The target is a histidine kinase from Nitrospinota, possibly just one domain of it.

Target sequence: MGTELGAIQYDTHTLEDYEVYDNQNHLLSNGIFSIAFDSNNLPWIGTYGGGLSHLNGGQWSHYNTPQGLNDAFVYDIEFNKNVLWLATWSGVNKVKGNPGIRKNWESFTVESTNGGLIDDWVYAVEIEADDKIWFGTESGISSFQNGKWSSFDHNDGLGAPYEMVKSDNQGIMSLFRGQHHSASPSIPNLQTSDYRPNYVVSMLLDKKNRLWIGTWGGGLSMLDTHTQKFRNFTTKDGLPGNFILSLEPDKSGGLWIGTNNGLSRFDGKSFQNFSAINGLKSKFIFSIEATSDHSLWVGGNNSLIRLVLDPETGLPLSLN

Starting minibinder sequence: SKVKKEAKYYIRDLVIAGLTEEEIEAKILEFLQENLDEEETEKIFSILLHSIEFYLFIHYIFS

Co-folded model of the target and the binder:
């Protein structure tokens, strides 16, 4: 589980019994984008500027650009059997075998794929089948199958039209915008960071071959991988926000959705929203992880909360 | 373009170095002016303002 507080290795049912792996405990040097577990249930950590880390038998191994990693910013990690796929901010790596051996690393970039990968800034990797891989990027989606690349962006239906989201997106990112020169308040902000439908910042492939795609201000997209048709969902459909930051399978076949305005659950028909979560400093939900003890771990800016789920409904028992 | 791609990595370096949004904007504009004509500089700079805001936000969250 990747969080702003670091990775947590679950040993018991309480937080006091967890081992915390973050840059403040001297176990990891950098912030954590992602965590994944290999076939031996050993954790792999994608970091903010510190490369890729692996914990085995109480000992850390660290991999960076000298070992074959494309970039020290590793946003997502995905396993397909014994093959490791890495979403980096300088393209994609595929690692087959020991990552300590440089020739086990393969690299995919916009240049090396002659534009097959549409952007080197990669945020997500999802595996559909043994030979079909999806990549979420700053410029939309690429897919790779049997040596052939395809791509999709906003012109293909990725993300809702601006008119559908503009009123609800207004001002969301102004917290981080410096004053755009106080003498030029009339500079158009129509293309601000409030709407970037090609910024694919989260993805999840469900068991029905539907690719769920989190966009930056364009809402939640769903691509039917068979028909290649998009369907978009926004706040007008019941989502709490149009910035879709994290996606996690609900064990009842639904979808957990982390947004800029809290948590949502999609049951296949409608959205149920949990926008006021006690203990979170921010409504930006960057990580969601369901665990086998009927818990849902929800990470926001500088905070992490555990929700206990009702075994019958799959919904949180304690909200605020 | 190649210049836009290079500018995005330069933005990331400046964000990590701790520069303010205004300082980053100034350095990116200078970089574009050294490599592009005036019309293309204005076009690319307006696009990169969004990258500056996004990368600063991610840095705030995960650094």
């Amino acid at each position: 589980m990747g969080t702003e507080l670091g990775a947590i290795q679950y040993d018991t049912h309480t937080l006091e019994d967890y081992e915390v792996y973050d840059n403040q405990n001297h176990l990891l040097s950098n912030g954590i984008f992602s965590i994944a577990f290999d076939s031996n249930n050993l954790p792999w950590i994608g970091t903010y500027g510190g490369g890729l880390s692996h914990l085995n038998g109480g000992q850390w191994s660290h991999y960076n650009t000298p070992q074959g990693l494309n970039d020290a910013f590793v946003y997502d990690i995905e396993f397909n059997k014994n093959v490791l796929w890495l979403a980096t901010w300088s393209g994609v790596n595929k690692v087959k075998g020991n990552p300590g051996i440089r020739k086990n690393w393969e690299s995919f970039t916009v240049e090396s794929t002659n534009g097959g990968l549409i952007d080197d800034w990669v945020y997500a990797v999802e595996i559909e089948a043994d030979d079909k891989i999806w990549f979420g990027t700053e410029s939309g989606i690429s897919s790779f199958q049997n040596g052939k690349w395809s791509s999709f962006d906003h012109n293909d239906g990725l993300g809702a039209p601006y008119e559908m989201v503009k009123s609800d997106n207004q001002g969301i990112m102004s917290l981080f915008r410096g004053q755009h020169h106080s003498a030029s308040p009339s500079i158009p902000n129509l293309q601000t960071s409030d709407y970037r439908p090609n910024y694919v910042v989260s993805m999840l492939l469900d068991k029905k071959n539907r690719l769920w795609i989190g966009t930056w201000g364009g809402g939640l997209s769903m691509l039917d991988t068979h028909t290649q048709k998009f369907r978009n969902f926004t706040t007008k459909d019941g989502l709490p926000g149009n910035f879709i930051l994290s996606l996690e399978p609900d064990k009842s076949g639904g979808l957990w959705i982390g947004t800029n305005n809290g948590l949502s659950r999609f049951d296949g028909k409608s959205f149920q929203n949990f926008s006021a979560i006690n203990g979170l400093k921010s409504k930006f939900i960057f990580s969601i992880e369901a665990t086998s003890d009927h818990s849902l771990w929800v990470g926001g800016n500088n905070s992490l909360i555990r929700l206990v789920l009702d075994p019958e409904t799959g919904l949180p028992l304690s909200l605020n | 373009s190649k210049v836009k791609k290079e500018a995005k990595y330069y933005i990331r370096d400046l964000v990590i170095a701790g520069l303010t949004e205004e300082e980053i904007e100034a350095k990116i504009l200078e970089f574009l002016q050294e490599n592009l004509d005036e019309e293309e500089t204005e076009k690319i700079f307006s696009i990169l303002l969004h990258s500056i805001e996004f990368y600063l936000f991610i840095h705030y969250i995960f650094s």

All structures and outcomes here are computed rather than measured, with each change judged by how its predicted interface looks.

What does E21P do in the binder's second helix? Predicted affinity decreases sharply. In the parent sequence, E21 rests against the target's R177. Proline removes its charge and restricts the backbone, but the candidate cannot be placed reliably on the target, so the cause is uncertain. The parent sequence stays.

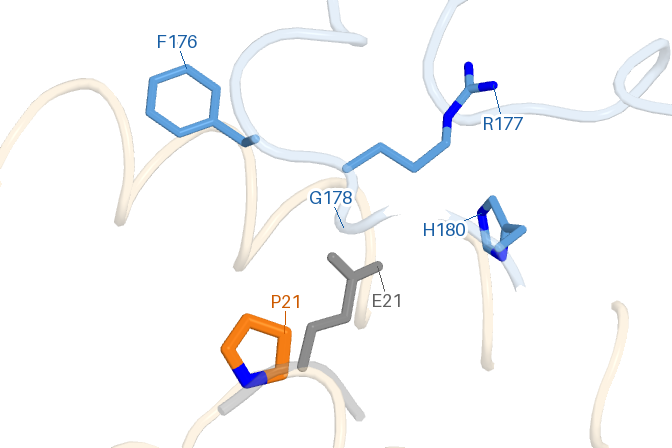
E21P, overlaid on the parent's pose near the target's F176, R177 and H180, with the old side chain gray, the new one orange and target residues blue. Only one of the repeated predictions is pictured each time, with dashes for its possible hydrogen bonds; the text follows the consensus of the predictions, so the two can differ.

How does the binder fare with Y9F in the first helix and F57L in the third? It is predicted to bind worse, and both changes are dropped. Y9 hydrogen bonds to the target's S90 and W89 backbone, whereas F9, lacking the hydroxyl, only grazes them. F57 lies among the target's M173, F176, W216, F284 and F286, of which the smaller leucine keeps just F176 and W216. The binder also shifts, and either loss could be responsible.

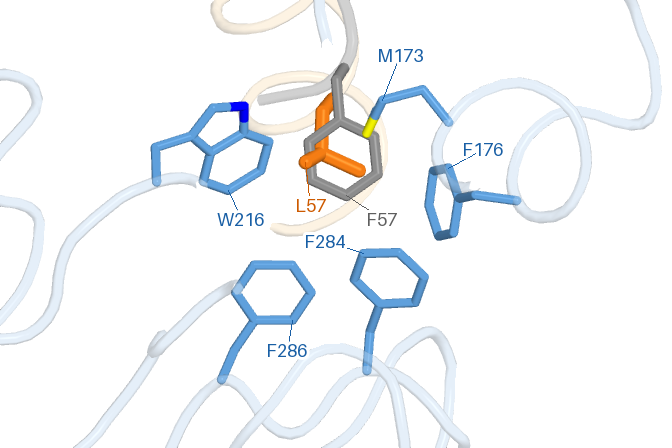
F57L beside the target's M173, F176, W216, F284 and F286.

What happens when R12Q in the first helix is paired with Y60P in the third? The pair is expected to hurt greatly and is set aside. R12 forms a salt bridge with the target's D71 and lies against F73, W89 and W121. Neutral glutamine trades the bridge for a hydrogen bond and loses W121. Proline gives up Y60's contact with the target's F176 and may distort the helix. As the binder shifts, its K5 and K8 leave their original acidic partners, with K8 moving to the target's D71.

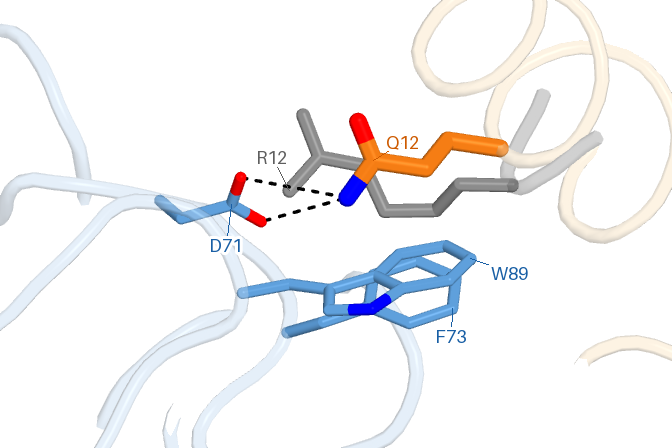
R12Q near the target's D71, F73 and W89, with the old binder overlaid on the new pose.

What about E21P together with F62I, at the end of the third helix? This candidate is expected to be a far weaker binder and is discarded. F62 normally meets the target's I32, F33 and Y48, but no dependable placement emerges to show what isoleucine does. E21P had a similar effect alone, so little is learned about F62I.

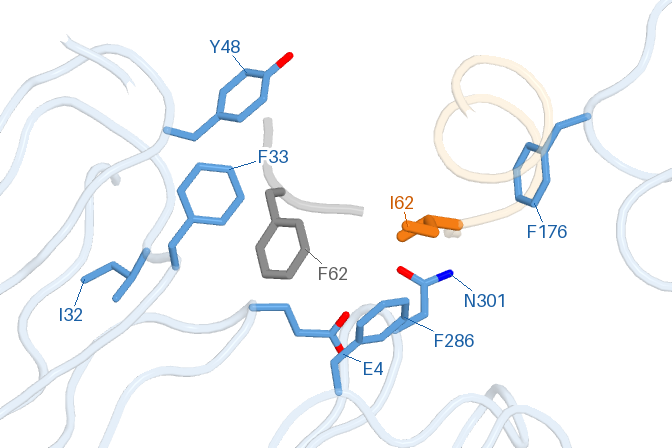
F62I, overlaid on the parent's pose near the target's I32, F33 and Y48.

How do E53D and F62L, both in the third helix, affect the binder? Predicted affinity decreases, so neither is kept. The shorter D53 preserves the salt bridge to the target's R177 and the hydrogen bond to S193. L62 still reaches the target's F33 and Y48 but not I32, while the binder's S63 and Y55 lose the target's Y48 and E138, respectively. Looser hydrophobic packing is a plausible cause, though the changes cannot be separated.

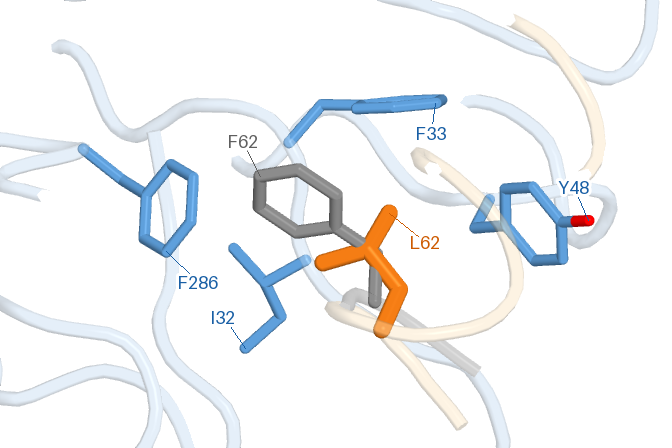
F62L with the target's I32, F33, Y48 and F286.

What follows from E21I plus S63T at the binder's tail? Predicted affinity is about the same, and the parent sequence remains. I21 lies against the target's F176 as well as R177, which gains a salt bridge from the binder's E25. T63 touches the target's Y48 as serine did, although the binder's F62 loses that contact. In this combination, position 21 does not appear to need a charge.

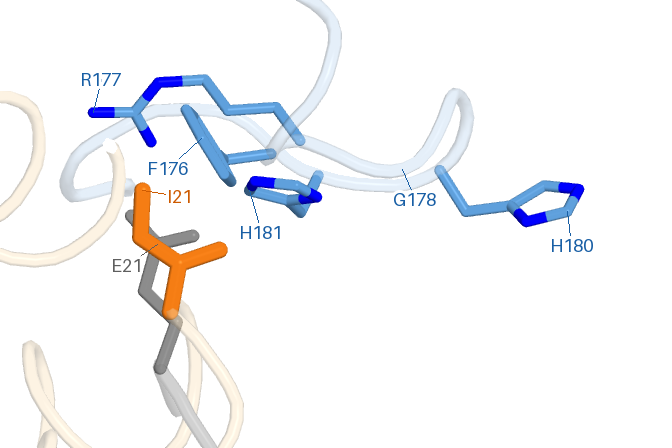
E21I near the target's F176, R177 and H180.

What is the effect of K8F in the first helix? The candidate is predicted to bind much worse and is not carried forward. K8 makes salt bridges to the target's D119 and E138 and leans on W121. Phenylalanine merely touches E138, and the bridge from the binder's E53 to the target's R177 also disappears. An uncharged ring seems poorly suited to this acidic patch.

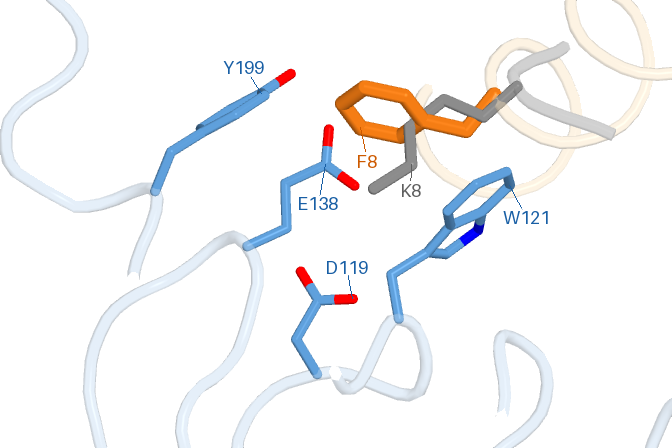
K8F among the target's D119, W121, E138 and Y199.

What happens with E21Q in the second helix and S51H in the third? Together they are expected to help, and this candidate becomes the parent sequence. Q21 only brushes the target's R177 and H180. S51 hardly reached the target, but the larger histidine sits against its W121 and E138, hydrogen bonds to E138 and makes a backbone hydrogen bond with Y199. The binder's Y55 leaves the target's E138 for Y48 and W89, and the binder's R12 loses W89. The new contacts point to H51 as the likelier source of the gain, though it is never tested alone.

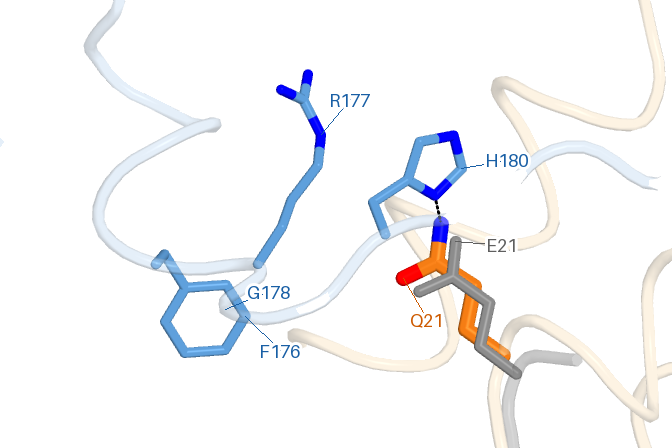
E21Q beside the target's F176, R177, G178 and H180.

How does this parent sequence respond to Q21N with L49Q in the third helix? Predicted affinity decreases steeply, and both are dropped. The shorter N21 has no lasting contact with the target. L49 had none either, and glutamine just skims the target's P185. The backbone hydrogen bond between the binder's H51 and the target's Y199 is lost, but these small differences do not readily explain so large a decline.

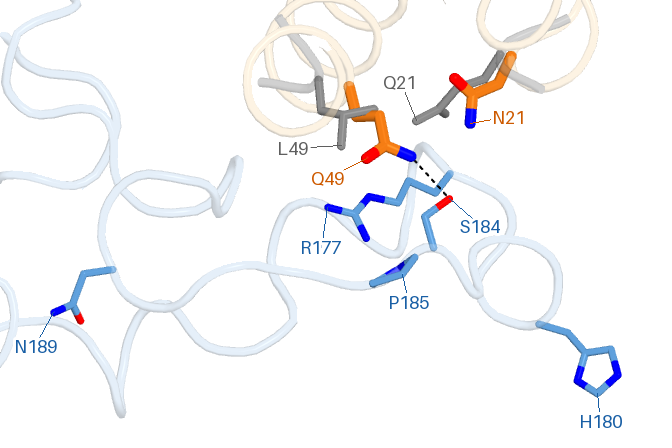
Q21N and L49Q with the target's R177, H180, S184, P185 and N189.

What do Y60H and F62L do to the end of the third helix? They are expected to make a much weaker binder, so the parent sequence stands. H60 still meets the target's F176, but L62 keeps only F33 and Y48, losing I32 and F286. The binder's H50 and H51 also lose backbone hydrogen bonds with the target's T192 and Y199. Large aromatics may seat this end better, although neither change is isolated.

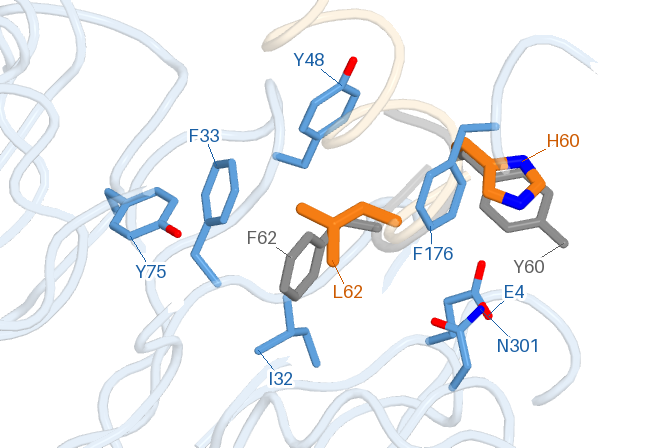
F62L and Y60H near the target's I32, F33, Y48 and F176.

What difference does E22D make in the second helix? Predicted affinity is essentially unchanged, and the change is not kept. Both acidic side chains only graze the target around H180 and H181, suggesting that length matters little at this edge. The binder's F62 loses the target's I32 here with no evident cost, so that contact alone is unlikely to explain the F62L candidates.

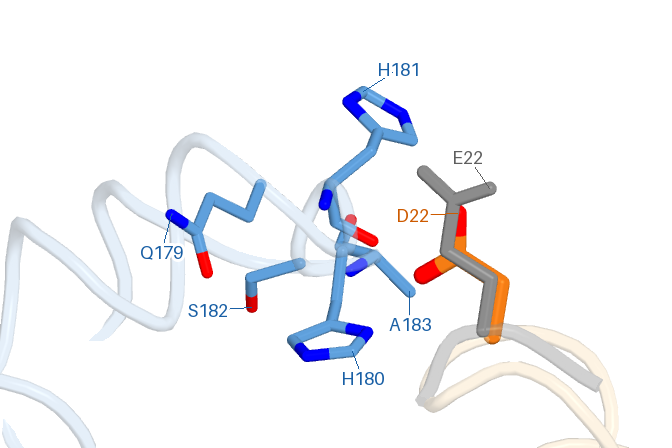
E22D alongside the target's Q179, H180, H181, S182 and A183.

What happens with K8R, which swaps one positive side chain for another? The change is expected to hurt, and lysine stays. Arginine retains the salt bridges to the target's D119 and E138 and the contact with W121. However, the binder's H50 and H51 lose their backbone hydrogen bonds with the target's T192 and Y199. The bulkier group may disturb the neighboring fit, so charge alone does not seem sufficient.

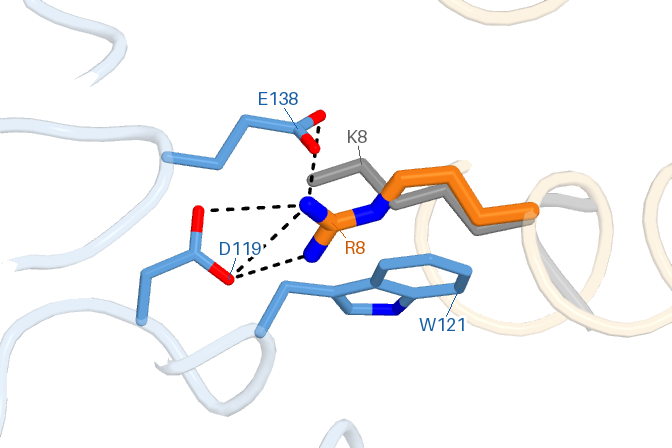
K8R with the target's D119, W121 and E138.

How does the binder fare with I47E in the third helix and S63G at the tail? It is predicted to bind about as well as before, and the parent sequence is retained. Neither isoleucine nor glutamate at 47 makes lasting contact with the target. Glycine gives up most of S63's contact with the target's Y48, which therefore appears to contribute little.

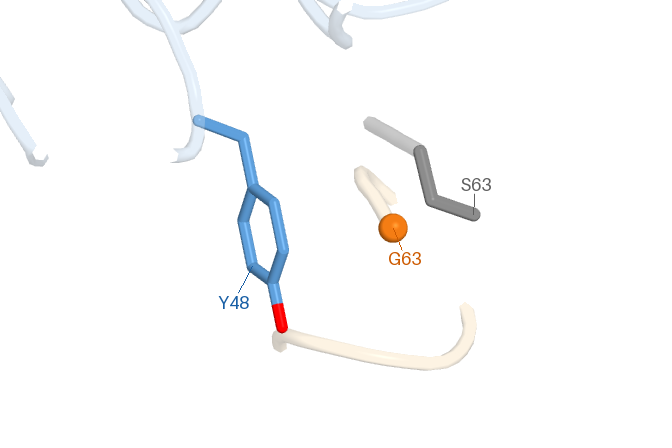
S63G next to the target's Y48.

What does Y55V do in the third helix? Predicted affinity increases, and the change is kept. Y55 lay against the target's Y48, W89 and W121, while the small, hydrophobic valine touches only W121. The binder's R12 regains the target's W89, so removing the ring may relieve crowding. That contact also returned in candidates predicted to bind worse, so it cannot be the whole explanation.

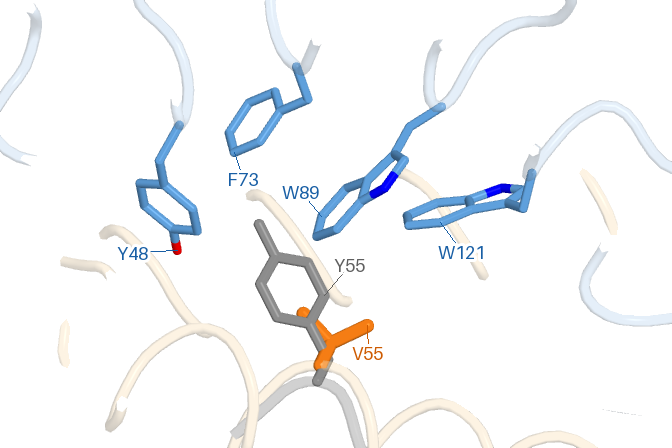
Y55V among the target's Y48, F73, W89 and W121.

The best design overall carries E21Q, S51H and Y55V. It has a confidently modelled interface and is predicted to bind better than the starting sequence.

Final sequence: SKVKKEAKYYIRDLVIAGLTQEEIEAKILEFLQENLDEEETEKIFSILLHHIEFVLFIHYIFS

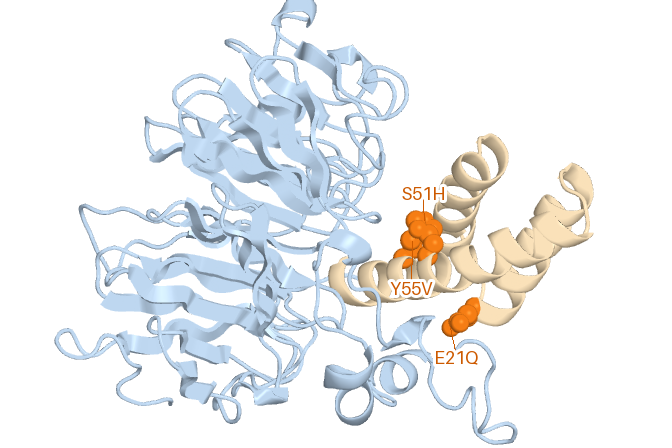
The final complex, with the target pale blue, the binder pale orange and side chains that differ from the start as orange spheres.

Against this target, the predictions favor a first helix that offers positive charge and hydrogen bonds. The binder's K5, K8 and R12 pair with the target's D120, D119/E138 and D71, respectively, and the binder's Y9 bonds to the target's W89 and S90. Lysine is preferred at 8 over both phenylalanine and arginine.

On the third helix, the predictions favor hydrophobic F54, F57, I58, Y60, I61 and F62 against the target's largely aromatic surface, although none is tested alone. The binder's H50, E53 and H59 add polar links to the target's T192, R177 and Y48. Histidine at 51, introduced with glutamine at 21, suits the target's W121 and E138, and valine is then preferred to tyrosine at 55.

Binder positions 22, 47 and 63 appear tolerant of the changes tried. The predictions argue against proline at 21 and, less certainly because the changes came in pairs, against Q21N, L49Q, E53D, removing Y9's hydroxyl or R12's charge, and replacing the aromatics at 57, 60 and 62.